Designing a minibinder against a Mycobacteriaceae nitroreductase

Target sequence: MNASRGRLKLSVSVPMVVLTSVGARSGERREVPLSYFTDRGDVILIASNYGSTRHPAWYHNLRANPRCELYIGTRGGAFTASEVVDGKDRERLFALAVDRLARVFALHDKRSGESRKIPVLRLSPARYNS

Starting binder: MSEELIVIGAIILLFLKFKVENNPNITAEEIKKELEDHLKEVEKNFKKRDPKSFKEMEKYLREAFEKQILKPLLQ

Here is the predicted structure of the unmutated complex.
């Protein structure tokens, strides 16, 4: 029998990653835990900021310096970030995020409505995609 | 509930779960305070924009927080 306890815990656990970015002005390393999902082998991050008109600091850091690191526990490595600017691709990824995130609330009836454009970022492993 | 508030509320819940999982000494009072701090920030941005959708998100978030975080924490 293997580590079934660990598997069960992970199946109900929140998928979180620690992003390490370079501060846009300071040059210092910044760490922030973020929820994520994957698409086509890349990590997808949603730059939500409580509905503020300002984007999160980590978004600005990645715009200034797209090289970053992602870690889950001790596993991780270097990534390169890009904002998803193609309208169709952005809308697809955002809709996927909404669908998955609505399940967090056990929300059965999604409501359509006008929403502020929240940036969607794609982080690709740095080895082959930068 | 607007899609933006679904994203915001769910991300808050997931972040709070992460904090409990990674801070085994966190108390119910401490994590409740964090929830309230997050909700205050959202309220500042949505109180005038869409108060109805904010109240709906708040309801779902508090229910999920109780079930998924508080109950397990208090055993």
């Amino acid at each position: 029998m293997n580590a079934s306890r660990g598997r069960l815990k992970l199946s109900v656990s929140v998928p979180m990653v620690v992003l390490t970015s370079v501060g846009a002005r300071s040059g210092e390393r910044r760490e922030v835990p973020l929820s994520y999902f994957t698409d086509r082998g890349d990590v997808i991050l949603i730059a939500s900021n409580y509905g503020s008109t300002r984007h999160p600091a980590w978004y600005h850091n990645l715009r200034a310096n797209p090289r970053c690191e992602l870690y889950i526990g001790t596993r991780g490595g270097a990534f390169t970030a890009s904002e998803v600017v193609d309208g169709k691709d952005r809308e697809r990824l955002f809709a996927l995020a909404v669908d998955r995130l609505a399940r967090v609330f056990a929300l059965h009836d999604k409501r359509s409505g006008e929403s502020r454009k929240i940036p969607v970022l794609r982080l690709s492993p740095a080895r082959y995609n930068s | 509930m607007s899609e933006e508030l679904i994203v915001i509320g769910a991300i808050i819940l997931l972040f709070l779960k992460f904090k409990v999982e990674n801070n085994p000494n966190i108390t119910a009072e401490e994590i409740k305070k964090e929830l309230e701090d997050h909700l205050k920030e959202v309220e500042k941005n949505f109180k005038k924009r869409d108060p109805k959708s904010f109240k709906e998100m708040e309801k779902y978030l508090r229910e999920a927080f109780e079930k998924q975080i508080l109950k397990p924490l208090l055993q």

Every structure and binding outcome here is a computed prediction, with no measurement behind it.

Round 1. The binder's E3 rests on target V98, and its E41 on target Y50. Does the E3K, E41Q variant lose predicted affinity for the target?

Prediction: No, it gains affinity and becomes the incumbent, the best design so far. K3 and Q41 keep the same partners, while binder V7 also reaches V98. Shedding negative charge may help, but the contacts do not explain the gain.

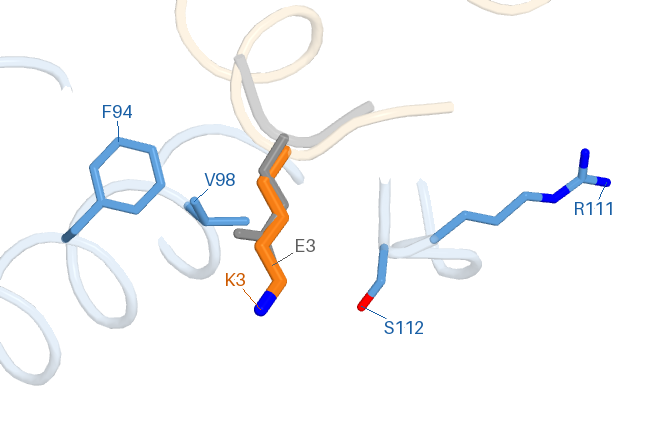
E3K near target F94, V98 and R111, with the old side chain gray, the new one orange and the target blue. Throughout, dashed lines are the polar contacts of just the one model drawn; the text goes by what most predictions agree on, which may be fewer bonds.

Round 2. Binder E4 touches target S115 and I118 and hydrogen-bonds to the R116 backbone, while binder L61 lies against target F105. Would E4K with L61G impair predicted recognition of the target?

Prediction: Yes, severely, so the incumbent stays. No reliable binding arrangement emerges. Glycine removes a hydrophobic contact and may destabilize the binder's third helix, though E4K could contribute.

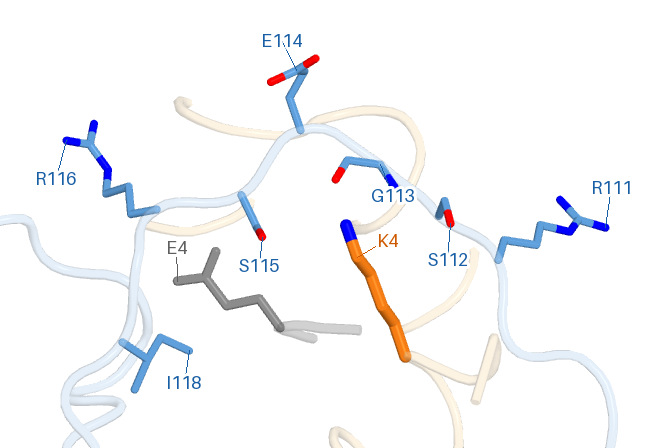
E4K laid onto the earlier pose, near target S115, R116 and I118.

Round 3. Binder M1 grazes target L107 and R111, E4 meets R116 and I118, G9 brushes F105, and F46 covers G51. Which way does predicted affinity move with M1L, E4R, G9S and F46E?

Prediction: It stays about level, and the incumbent remains. R4 hydrogen-bonds to the target backbone at G51 and R116, S9 meets F105, and E46 still covers G51. Lost packing by binder I6 and V7 may offset the gains.

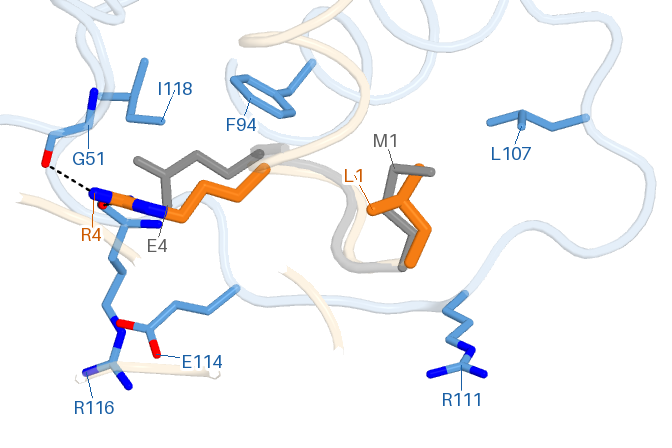
E4R and M1L near target G51, L107, R111, R116 and I118.

Round 4. Binder I6 touches target V98, A102 and L107; V7 touches F94, V98 and L101; F15 touches P33; and Y60 touches F105 and L107. What do I6S, V7L, F15Q and Y60V do to predicted affinity?

Prediction: They raise it, and all four enter the incumbent. The binder shifts, and L7 nestles among target I46, F94, A97 and L101. S6 and Q15 hydrogen-bond to the backbones of F105 and P33 respectively, while V60 meets V104 and F105. Leucine's longer reach plausibly fills the hydrophobic pocket better, but no single change can take the credit.

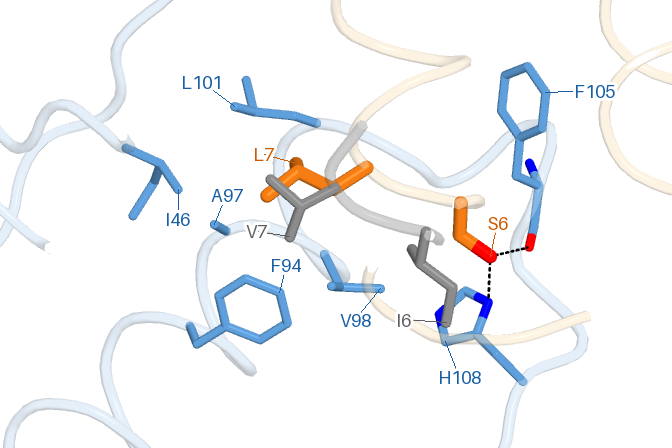
V7L and I6S near target I46, F94, A97, L101 and F105.

Round 5. Binder K3 skims target V98 and R111, Q15 bonds to the P33 backbone, F18 lies on M16 and P33, and Q41 on Y50. Does the K3E, Q15L, F18Y, Q41R variant lose predicted affinity?

Prediction: No, affinity is roughly preserved, and the incumbent stands. E3 meets target R111, Y18 adds V14, and R41 keeps Y50. L15 touches M16 without the hydrogen bond, suggesting that bond is replaceable.

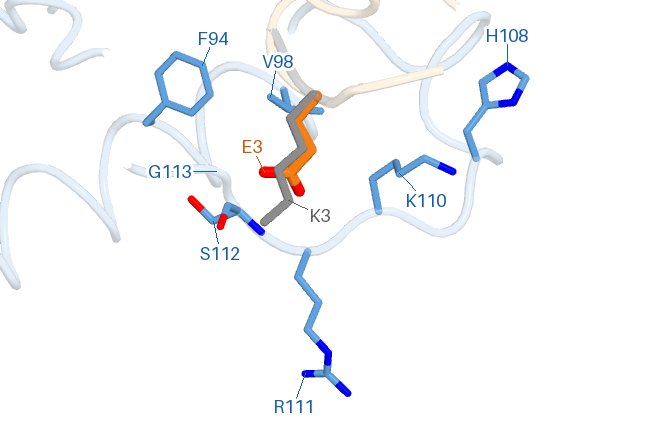
K3E near target F94, V98 and R111.

Round 6. Binder N45 and R49 hydrogen-bond to the backbone of target Y50 and G51, respectively. Is it true that N45E with R49L would impair predicted recognition?

Prediction: True, recognition suffers, and the pair is dropped. E45 still touches target G51 and S52, but L49 has no lasting partner. Neither new side chain can donate a hydrogen bond to this loop, which probably explains the decline.

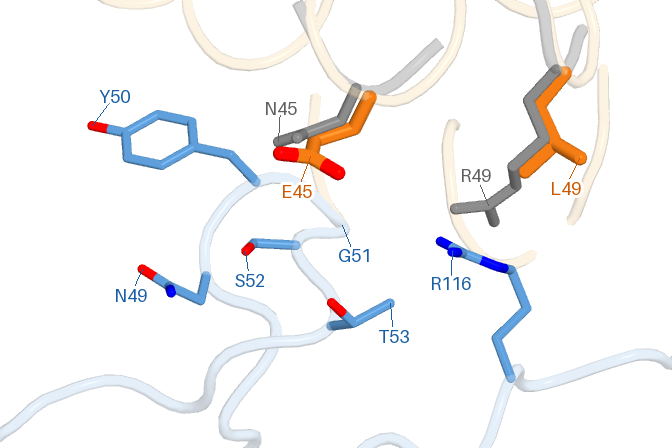
N45E and R49L near target Y50, G51 and S52.

Round 7. Binder I8 leans on target Y50, and binder L14 on target V14 and P15. In which direction do I8R and L14F move predicted affinity?

Prediction: Sharply downward, so the incumbent is kept. The complex cannot be modelled with confidence. A charge at position 8 or a rigid ring at 14 may disrupt the close fit of the binder's first helix.

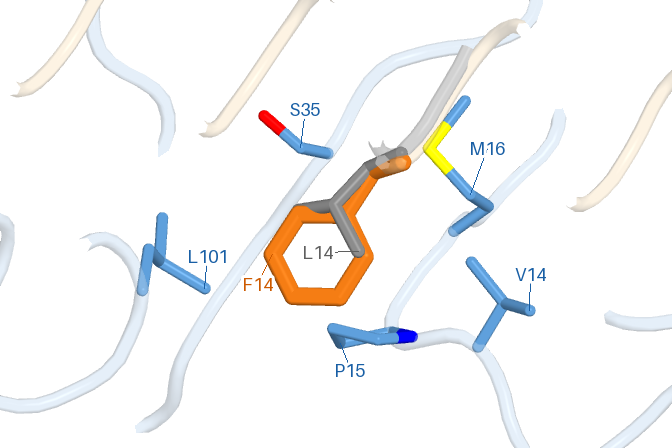
L14F laid onto the earlier pose, near target V14, P15 and M16.

Round 8. Binder E21 only brushes target S11, S13 and V14, while binder M57 contacts target F105. What do E21Y and M57E do to predicted affinity?

Prediction: They lower it greatly and are discarded. No dependable pose is found. Placing a carboxylate against the hydrophobic F105 ring is a plausible cause, though it is not tested alone.

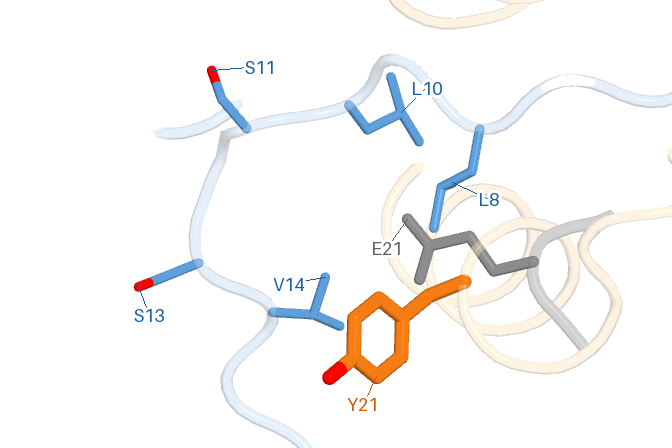
E21Y near target L10, S11, S13 and V14.

Round 9. Binder L14 meets target V14 and P15, Q41 meets Y50, and V60 meets V104 and F105. Does the L14I, Q41W, V60M variant lose predicted affinity?

Prediction: Yes, affinity is lost, and the incumbent holds. I14 adds target M16 and L101, W41 stays on Y50, and M60 moves to H108. Binder Q15 switches its hydrogen bond from P33 to Y50, and binder H38 loses its own to Y50. The new contacts apparently fail to repay those displaced.

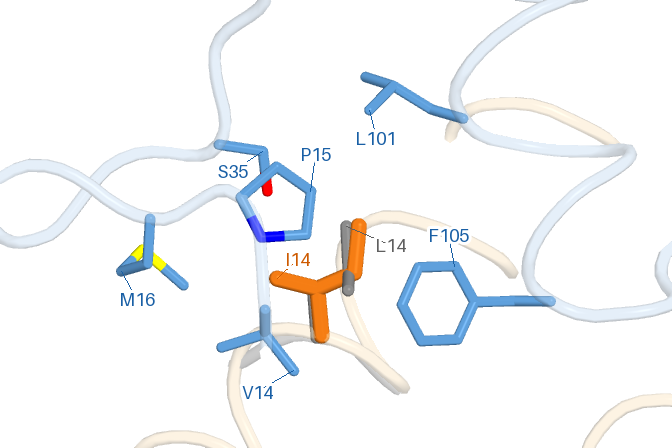
L14I near target V14, P15, M16 and L101.

Round 10. Binder K3 lightly touches target F94 and V98, and binder I8 sits against target Y50. Would K3Q with I8L impair predicted recognition?

Prediction: No, recognition stays about steady, and the incumbent is unchanged. Q3 settles on V98 and L8 keeps Y50. Leucine seems to supply much the same hydrophobic surface as isoleucine.

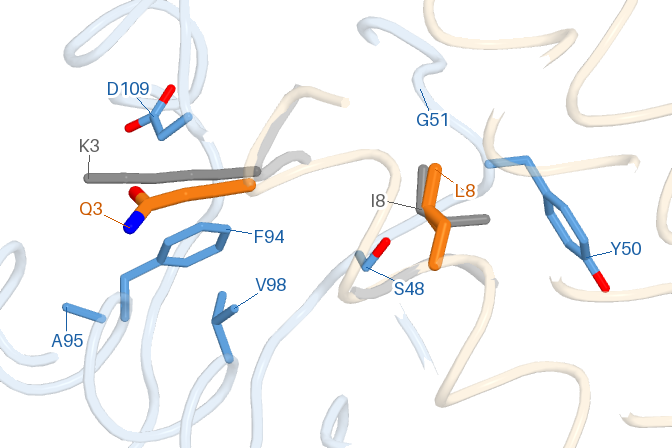
K3Q and I8L near target S48, Y50, F94 and V98.

Round 11. Binder E21 grazes target S11 and V14, N45 bonds to the Y50 backbone, and F46 covers G51. Which way does predicted affinity move with E21M, N45H and F46Y?

Prediction: Hardly at all, so none is carried forward. M21 finds no stable partner, Y46 keeps target G51, and H45 lies along Y50, G51 and S52. That packing, or new backbone bonds from binder M1 to target H108 and K110, may compensate for the lost N45 bond.

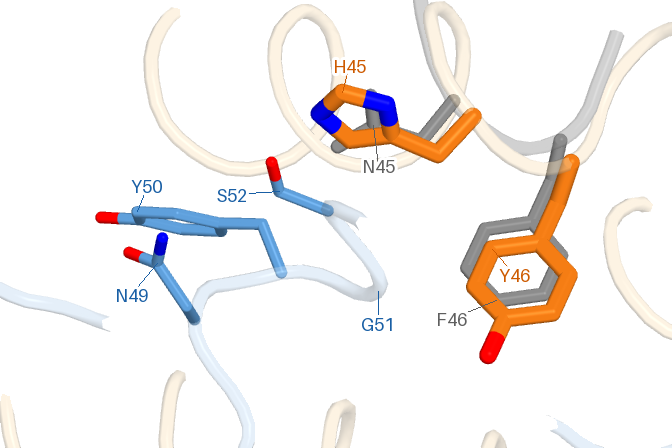
N45H and F46Y near target Y50, G51 and S52.

Round 12. Binder M1 touches target F105, S6 bonds to its backbone, L7 fills the pocket beside F94 and L101, and A10 abuts A102 and F105. What do M1S, S6R, L7Q and A10E do to predicted affinity?

Prediction: They lower it steeply, leaving the incumbent in place. The binder has no convincing placement. Burying polar or charged groups against this hydrophobic surface is probably costly.

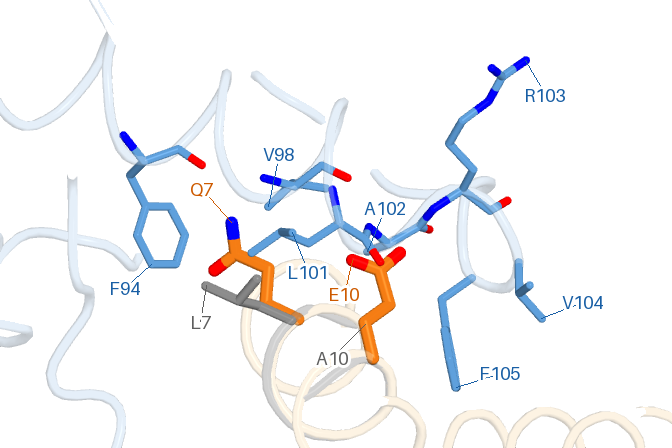
L7Q and A10E laid onto the earlier pose, near target F94, L101, A102 and F105.

Round 13. Binder A10 fits against target A102 and F105, and binder F46 against target G51. Does the A10L, F46Y variant lose predicted affinity?

Prediction: Yes, heavily, and it is set aside. Y46 keeps G51, but L10 now presses on target L101, which binder L7 no longer reaches. Since F46Y was tolerated in round 11, crowding by the larger leucine is the likelier cause.

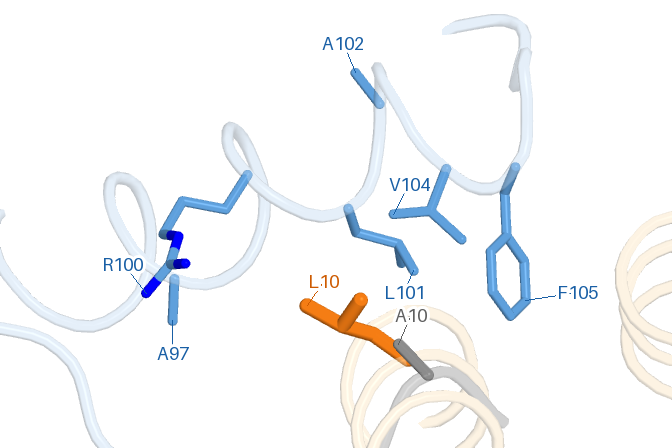
A10L near target L101, A102 and F105.

Round 14. Binder E4 touches target I118, Q15 holds M16 and P33, E21 skims S11, and Q41 meets Y50. Is it true that E4G, Q15R, E21F and Q41K would impair predicted recognition?

Prediction: True, and by a wide margin, so the incumbent stays. The binder shifts: G4 just reaches target L107, F21 finds L10, R15 bonds to Y50, and K41 stays on Y50. Binder L7 loses target A97 and L101, suggesting a poorer fit in the pocket.

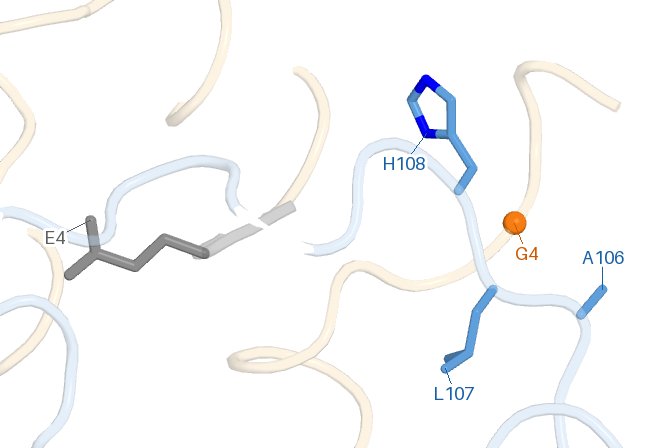
E4G, with the old binder laid onto the new pose, near target A106, L107 and H108.

Round 15. Binder L7 contacts target I46, F94, A97 and L101, Q15 holds M16 and P33, and E21 brushes S11. Which way does predicted affinity move with L7V, Q15M and E21Y?

Prediction: Downward, and the changes are not kept. V7 gains target V98 but misses I46 and L101, M15 makes only glancing contact, and Y21 has no steady partner. As Q15L was tolerated in round 5, an underfilled pocket is a reasonable suspect.

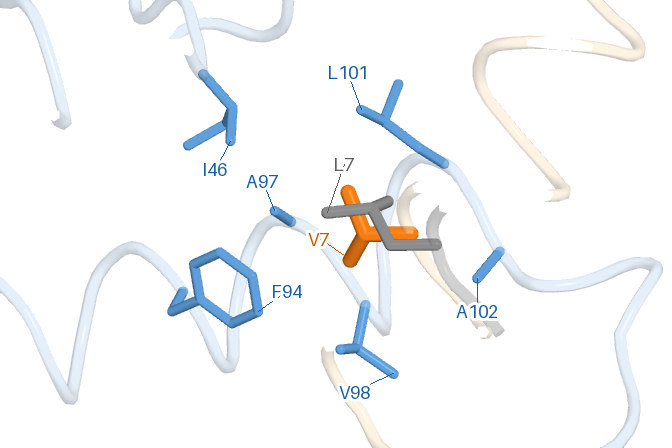
L7V near target I46, F94, A97, V98 and L101.

Round 16. Binder M1 and S6 engage target F105, L7 occupies the F94 pocket, and A10 adjoins A102 and F105. What do M1L, S6F, L7W and A10M do to predicted affinity?

Prediction: They lower it markedly, and the incumbent remains. F6 and M10 spread over target V98, A102 and L107, W7 enters the pocket and bonds to S48, and L1 grazes R111. The binder shifts, however, and its Q15 and F18 lose target P33. Extra bulk probably levers the helix out of place.

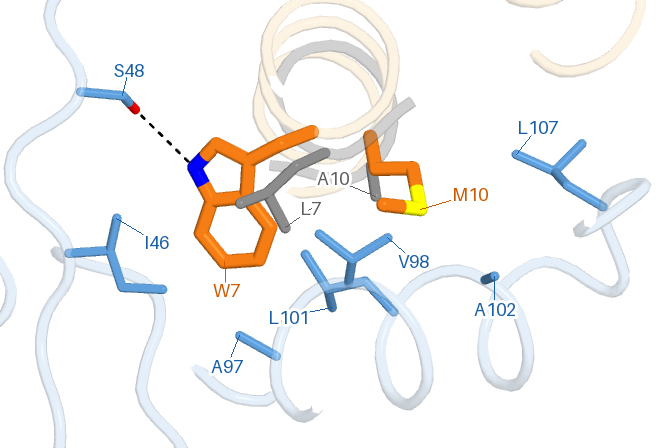
L7W and A10M near target I46, S48, V98, L101 and A102.

Round 17. Binder I11 scarcely reaches target S35 and S48, K17 rests on target V14, and K32 has no regular target partner. Does the I11Q, K17A, K32E variant lose predicted affinity?

Prediction: No, it gains affinity and becomes the incumbent. Q11 hydrogen-bonds to target S48 and the I46 backbone, while binder I8 gains S48 and binder L14 gains M16. A17 only brushes V14, and E32 stays clear of the target. An amide satisfying polar groups that isoleucine could not is the likeliest explanation, although the changes come together.

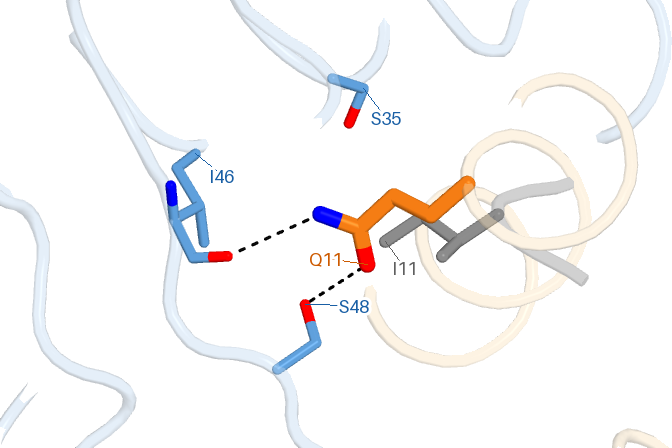
I11Q near target S35, I46 and S48.

The best design overall combines rounds 1, 4 and 17. It has a confidently modelled interface and is predicted to bind far better than the start.

Final binder: MSKELSLIGAQILLQLAFKVENNPNITAEEIEKELEDHLKQVEKNFKKRDPKSFKEMEKVLREAFEKQILKPLLQ

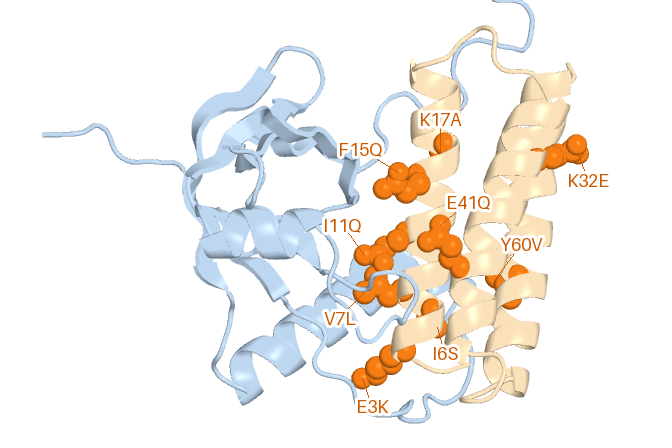
The final complex, with the target pale blue, the binder pale orange and side chains that differ from the start as orange spheres.

The predictions favor a binder whose first helix fits closely against this target. Position 7 suits leucine, reaching target I46, F94, A97 and L101, while position 10 suits a small alanine beside A102 and F105. Glutamine at 11 matches target S48 and the I46 backbone. Binder L14, Q15 and F18 cover the target surface around V14, M16 and P33, with leucine tolerated at 15 and tyrosine at 18.

Target Y50 favors aliphatic side chains at binder positions 8 and 12 and a hydrogen bond from H38, while binder N45 and R49 supply donors to the backbone of that loop. Target F105 favors hydrophobic neighbors at binder positions 57, 60 and 61. Positions 3 and 41 accept several polar side chains.

The predictions argue against enlarging position 10, crowding positions 6 and 7, placing charge at 8 or 57, stripping the side chain from 61, or removing both loop donors together. Most of these cautions come from combined changes, so the role of each remains an inference.